Side-chain edits to an antibody Fv modelled against the ribosome maturation protein SBDS

The starting design was an antibody Fv that lay across several strands of SBDS and the acidic loops beside them. All structures and binding effects reported here were computed, and none was measured.

Target sequence: PCCSQALEVIRQLKESMEIQRAHMRLRLVLPAKEAKRLKEKLKPLLQVVESEDFDEELEMVVLVDPGCFREIDELIRCETKGRGSLEVLNLKDVEEGEEKF

Starting design: VH: DVQLQESGPSLVKPSQTLSLTCSVTGDSVTRGRWSWIRKFPGNRLEYMGYVNYKGDPYYNPSLKSRISITRDTSKNQYYLDLNSVTTEDTATYYCANLRRQYWGQGTLVTVSA VL: DIVLTQSPATLSVTPGNSVSLSCRASQSIHSSLHWYQQKSHESPRLLIKYADVLLSGIPSRFRGRGRGTRFRLSINSVETEDFGMYFCQQSSSLPYTFGGGTKLEIK

Co-folded model of the target and the binder:
Amino acid sequence: PCCSQALEVIRQLKESMEIQRAHMRLRLVLPAKEAKRLKEKLKPLLQVVESEDFDEELEMVVLVDPGCFREIDELIRCETKGRGSLEVLNLKDVEEGEEKF
Amino acid sequence: DVQLQESGPSLVKPSQTLSLTCSVTGDSVTRGRWSWIRKFPGNRLEYMGYVNYKGDPYYNPSLKSRISITRDTSKNQYYLDLNSVTTEDTATYYCANLRRQYWGQGTLVTVSA
Amino acid sequence: DIVLTQSPATLSVTPGNSVSLSCRASQSIHSSLHWYQQKSHESPRLLIKYADVLLSGIPSRFRGRGRGTRFRLSINSVETEDFGMYFCQQSSSLPYTFGGGTKLEIK
């Protein structure tokens, strides 16, 4: 499940074990009018904010648990009345940290 | 169909101001972020700065005291002014919108006595 | 500023062979690394965004990999149209910065 309790347990495991977790990487584009409010609502659903760039629109690149994808998508669509967008950059098998070659 | 076109002098003398215009067709300079990027001899690229949808600029700190980027929404143009140039400012200058991947063709500006 | 170091500076290859170009960042930029190709007398062309997402219209022989500070661009079976300059660019923080480039040339 994508609830906040599940996310907290996952964070604790990562801190104690340095375990890489499979995530989705998403690019979010949120209209300026709704950006601050929506960012706060999204915050508990995001595991990592990799970048954040506020221009005419708020652009974020984030890592999320795949189980939270639908909730994130619905929240963006509903709160922005379809004006926000979400792009899946990596569907699965995304790891945090450094790439090992 | 979006097109960006740089225009301005190809030769500027040291200590003068380099002034360039980017003319934008097919999109509005009131949307997004409109940048200047230059490429030096030897293929080094430098991000110079932008003017955004509200008309607010960002300047690369390496250029901050010398650079100005502005726009004219009625002409749908944005501009680069670079003061007190030296021969080290010789480069090909591009206007660009990186998020939407619009690039001008580039204009070579030579700074020479 | 975030420094991007590309290597090698020049890569000579016979068409049909494969190559790998490296880009290293001075600090983590997560996946905010993009690859451009620039041929003589042309503007830069974005090939790959966010380390490994291929832009529409770019041949599948191009592949990006990496996260954090180490990134690579691979070209499988180089074709004659691929020769030119390749630059990495980071968008993690302003000012955006570019790598010094890798020249891909015919052997």

Binder residues carry the prefix H: (heavy chain) or L: (light chain), and unprefixed residues are the target's. Numbering is sequential along each chain.

The heavy chain faced the stretch from Asp53 to Glu59. The light chain's CDR loops covered a strand surface including Arg25, Glu50, Val61 and Leu89, while its framework arginines met the target's tail. Each trial was compared with the baseline, the best design up to that point.

Trial 1 combined H:Arg31Tyr with L:Tyr50Ser, and affinity was estimated to be far below the baseline's. H:Arg31 in CDR-H1 had rested against Glu56, while L:Tyr50 in CDR-L2 had covered Arg27, Val61 and Leu89 and hydrogen-bonded to Glu59. The variant could not be placed reliably. Losing either the charge or the broad ring could have been responsible.

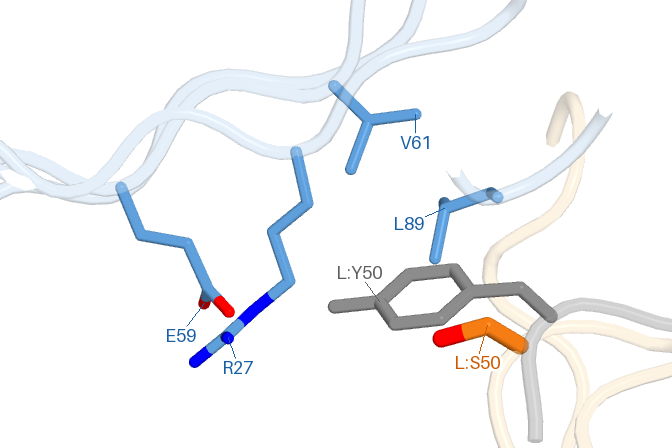
L:Tyr50Ser laid onto the earlier pose near Arg27, Glu59, Val61 and Leu89, with the old side chain gray, the new one orange and target residues blue. In every panel, a dashed line is a polar contact in that particular model; the text counts only contacts that most of the models share.

Trial 2 applied H:Arg33Tyr and H:Tyr53Thr, and binding was predicted to go down sharply. H:Arg33 in CDR-H1 had formed salt bridges with Asp53 and Asp55 and hydrogen-bonded to the Phe54 backbone. H:Tyr53 in CDR-H2 had lain against Asp55 and Glu56. With both the charge and that ring gone, no dependable pose emerged.

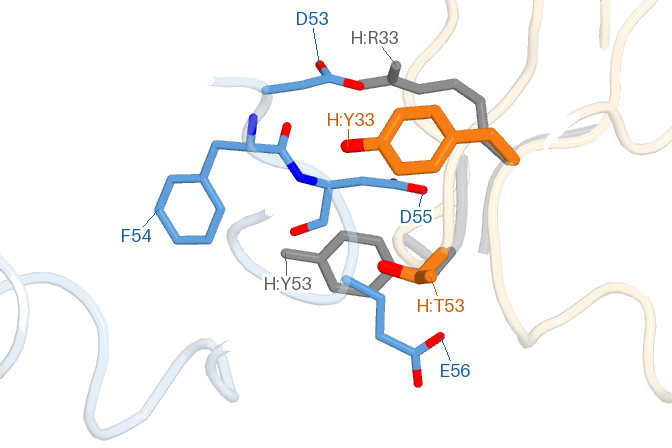
H:Arg33Tyr and H:Tyr53Thr laid onto the earlier pose beside Asp53, Phe54, Asp55 and Glu56.

Trial 3 paired H:Gly32Ala with H:Arg33Asn, which the model indicated greatly weakened the interface. The glycine's backbone had hydrogen-bonded to Glu56, and the variant's placement was uncertain. Short, neutral asparagine cannot reproduce arginine's salt bridges, although the alanine may also have contributed.

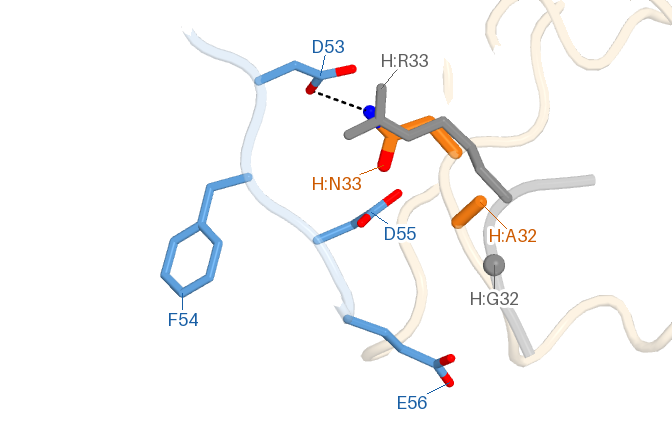
H:Arg33Asn and H:Gly32Ala beside Asp53, Phe54, Asp55 and Glu56.

Trial 4 tested H:Arg33His alone, and modelled binding dropped steeply. This single edit was enough to leave the pose unresolved. Histidine is shorter than arginine and mostly uncharged at neutral pH, so it probably could not engage Asp53 and Asp55 together.

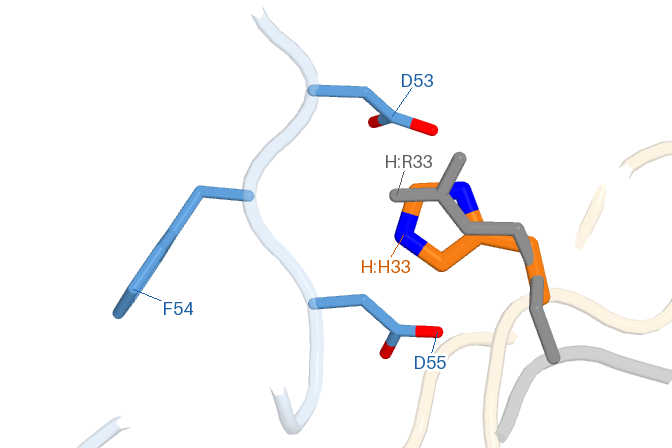
H:Arg33His near Asp53, Phe54 and Asp55.

In trial 5, the binder bearing L:Ser31Asn was predicted to underperform the baseline by a wide margin. The CDR-L1 serine had hydrogen-bonded to both Arg25 and Glu50, and the variant found no trustworthy placement. A hydroxyl can donate and accept hydrogen bonds in little space, and the larger amide may not have fitted.

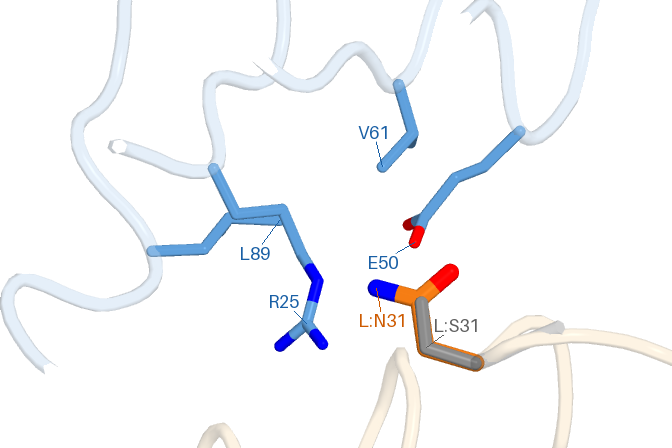
L:Ser31Asn near Arg25, Glu50, Val61 and Leu89.

Trial 6 combined L:Ser28Gly with L:Asp52Asn, and estimated affinity was close to the baseline's. Neither residue at L:28 made lasting target contact. In CDR-L2, the aspartate's hydrogen bond to Asn90 gave way to a glancing approach to Leu89 and Asn90, and bonds from H:Arg99 to Glu57 and L:Thr69 to Glu98 also lapsed. These interactions appeared dispensable, but the edits were not kept.

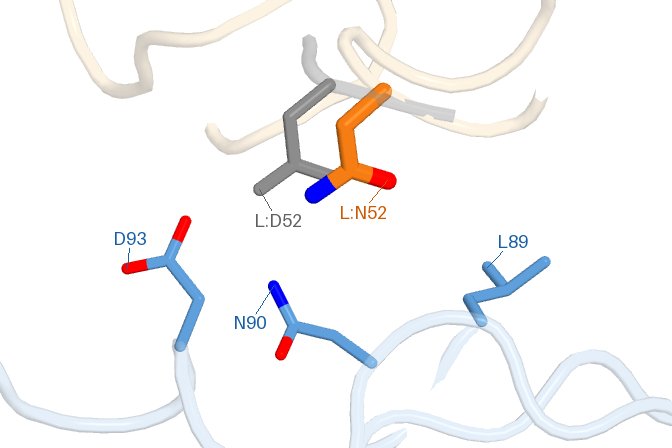
L:Asp52Asn near Leu89, Asn90 and Asp93.

Trial 7 applied H:Arg33Lys and L:His30Ser, and binding was expected to go down. Lysine kept the salt bridge to Asp53 but lost that to Asp55, which H:Arg99 picked up. In CDR-L1, serine only grazed Glu50, where histidine had rested, and L:Tyr50 lost its bond to Glu59. Retaining the charge may have limited the damage, though lysine lacks arginine's broad hydrogen-bonding head.

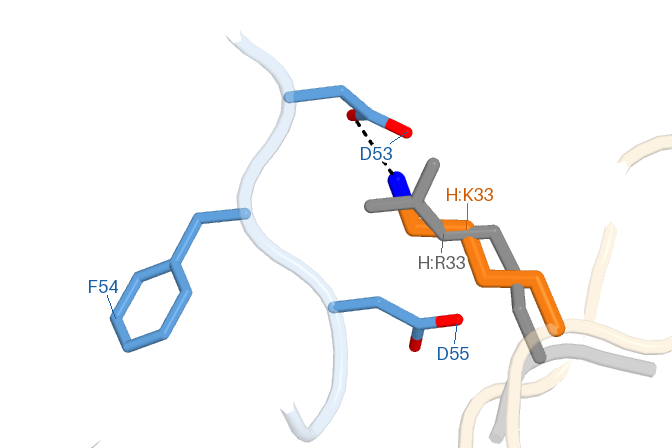
H:Arg33Lys near Asp53, Phe54 and Asp55.

Trial 8 paired L:Ser32Ile with L:Asp52Ser, which the model indicated strengthened the interface. In CDR-L1, serine had hardly reached Ser51, whereas isoleucine fitted against both Ser51 and Val61. L:Ser52 gave up the Asn90 hydrogen bond, and L:Tyr50 gained one to Arg27. Added nonpolar contact was a plausible cause, although neither edit was tested alone. Both entered the baseline.

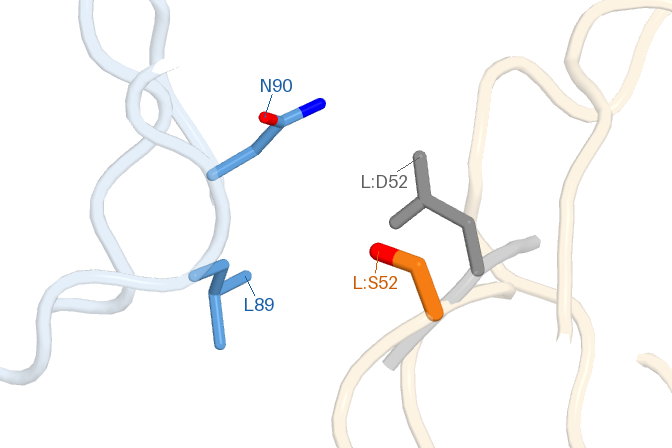
L:Asp52Ser beside Leu89 and Asn90.

Trial 9 tested H:Arg33Asn with L:Ile32Phe, and modelled binding fell heavily. The edits replaced the arginine bridging Asp53 and Asp55 and the isoleucine against Ser51 and Val61, and no reliable pose remained. Given the earlier results at H:33, the asparagine could have sufficed, so phenylalanine's fit stayed unknown.

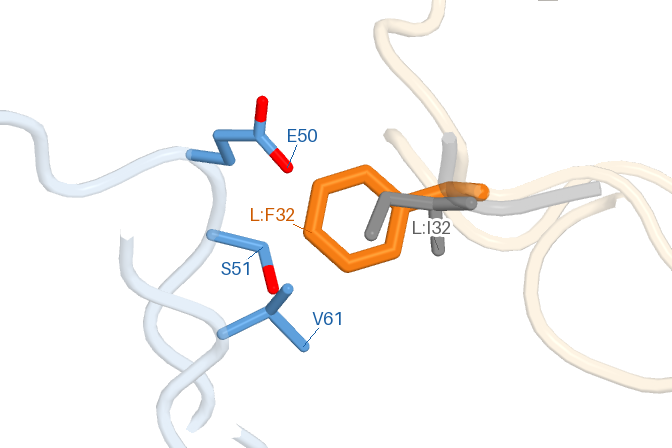
L:Ile32Phe laid onto the earlier pose near Glu50, Ser51 and Val61.

In trial 10, the binder bearing H:Tyr53Ile was predicted to underperform the baseline. Tyrosine had lain against Asp55 and Glu56, but isoleucine reached only Glu56. A new salt bridge from H:Arg100 to Glu56 did not make up the difference. The branched side chain probably covered this loop less well than a flat ring.

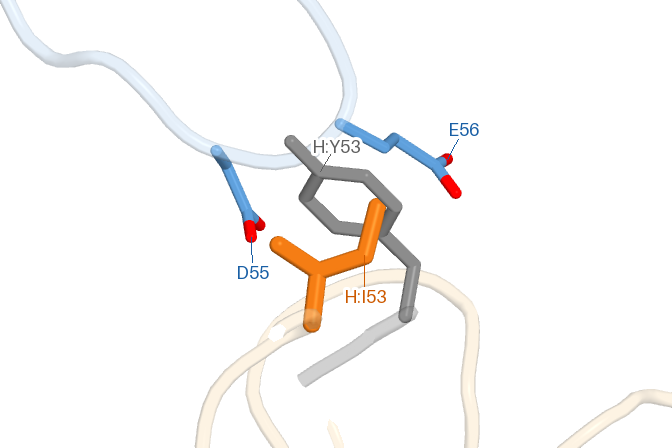
H:Tyr53Ile beside Asp55 and Glu56.

Trial 11 introduced H:Tyr53Asp, and affinity was estimated to be much lower than the baseline's. Aspartate likewise retained only the Glu56 contact. It also brought a negative charge to an acidic loop, which may explain why it fared worse than isoleucine.

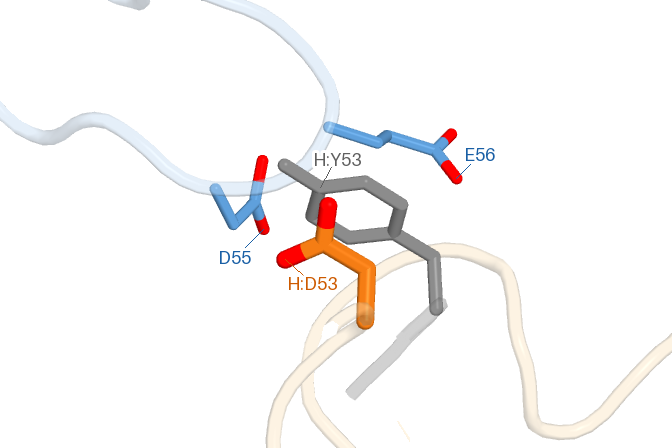
H:Tyr53Asp beside Asp55 and Glu56.

Trial 12 applied H:Arg100Asn, and binding was predicted to go up. Neither residue at this CDR-H3 position held a persistent target contact. Elsewhere, H:Asn52 settled against Asp55, H:Arg99 eased away from Glu59, and L:Arg67 moved away from the like charge of Arg25. These indirect shifts did not clearly explain the gain. The edit was carried forward.

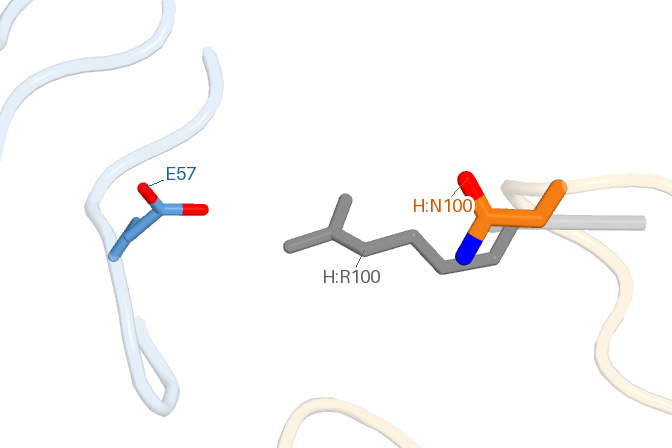
H:Arg100Asn with Glu57.

Trial 13 paired L:Ser31Arg with L:Val53Ile, which the model indicated severely weakened the interface. Arginine lost the serine's hydrogen bonds to Arg25 and Glu50 and put a positive charge next to Arg25, while L:Tyr50 lost contact with Val61. Isoleucine in CDR-L2 met Leu89 as valine had. Crowding and repulsion at L:31 were thus the likelier causes, in keeping with the asparagine result.

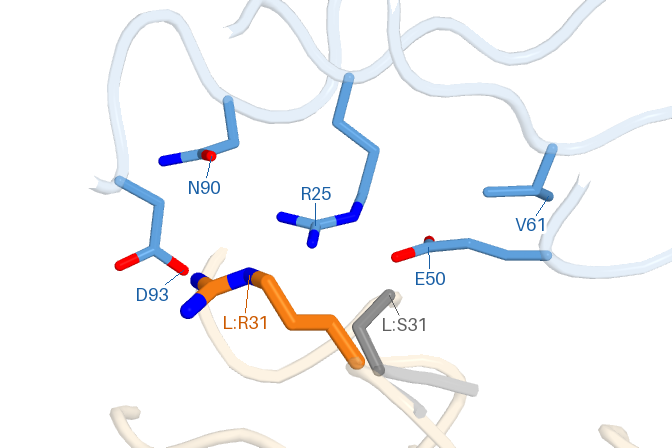
L:Ser31Arg among Arg25, Glu50, Val61, Asn90 and Asp93.

Trial 14 tested H:Gly32Lys, and modelled binding dropped. The backbone hydrogen bond to Glu56 disappeared, lysine only brushed that residue, and H:Asn52 lost hold of Asp55. H:Arg99 gained a salt bridge to Glu56, but the lysine formed none, suggesting that positive charge near this loop was not enough without suitable geometry.

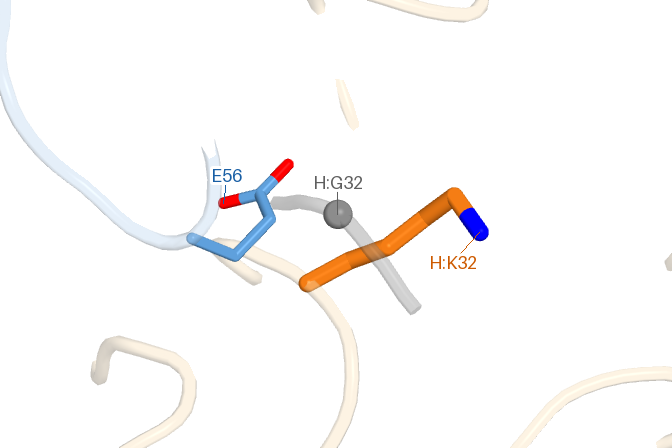
H:Gly32Lys near Glu56.

In trial 15, the binder bearing H:Gly32Phe and L:Leu94Met was predicted to outperform the baseline. Phenylalanine kept the backbone bond to Glu56 and spread across Asp55, Glu56 and Glu57. H:Arg33 regained hydrogen bonds with Phe54 and Asp55, and H:Tyr53 reached Phe54, although H:Asn52 left Asp55 and H:Arg99 lost its Glu59 salt bridge. Neither residue at L:94 in CDR-L3 engaged the target steadily, making the ring the likelier, though unisolated, contributor. Both edits were kept.

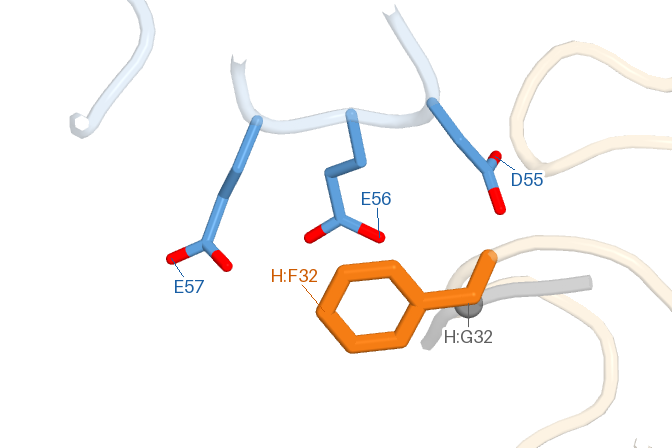
H:Gly32Phe beside Asp55, Glu56 and Glu57.

Trial 16 introduced H:Tyr53Asn, and estimated affinity was far below the baseline's. Tyrosine had spanned Phe54, Asp55 and Glu56, whereas asparagine met only Glu56. Because this neutral replacement also fared badly, lost coverage rather than charge alone seemed to link the results at H:53.

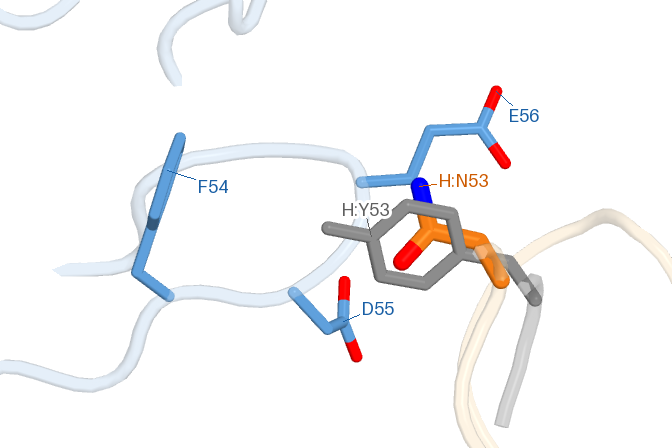
H:Tyr53Asn beside Phe54, Asp55 and Glu56.

The best design overall came from trial 15 and carried H:Gly32Phe, H:Arg100Asn, L:Ser32Ile, L:Asp52Ser and L:Leu94Met. It was predicted to bind far better than the starting design, with a confidently modelled interface.

Final design: VH: DVQLQESGPSLVKPSQTLSLTCSVTGDSVTRFRWSWIRKFPGNRLEYMGYVNYKGDPYYNPSLKSRISITRDTSKNQYYLDLNSVTTEDTATYYCANLRNQYWGQGTLVTVSA VL: DIVLTQSPATLSVTPGNSVSLSCRASQSIHSILHWYQQKSHESPRLLIKYASVLLSGIPSRFRGRGRGTRFRLSINSVETEDFGMYFCQQSSSMPYTFGGGTKLEIK

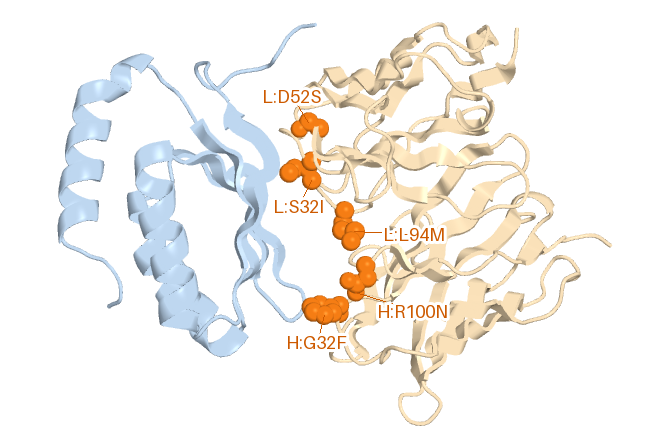
The whole final complex, with the target pale blue, the binder pale orange and side chains that differ from the start as orange spheres.

On the heavy chain, the predictions favored arginine at H:33 to bridge Asp53 and Asp55, flanked by aromatic rings at H:32 and H:53 lying along the acidic loop. Asparagine was preferred to arginine at H:100, for unclear reasons. On the light chain, they favored a small hydroxyl at L:31 between Arg25 and Glu50. Isoleucine at L:32 against Val61 and tyrosine at L:50 over Arg27, Val61 and Leu89 were supported only by paired edits, and the framework contacts with the tail went untested. The predictions argued against replacing H:Arg33, putting smaller or acidic residues at H:53, placing lysine at H:32, and enlarging L:Ser31, particularly with a positive charge beside Arg25.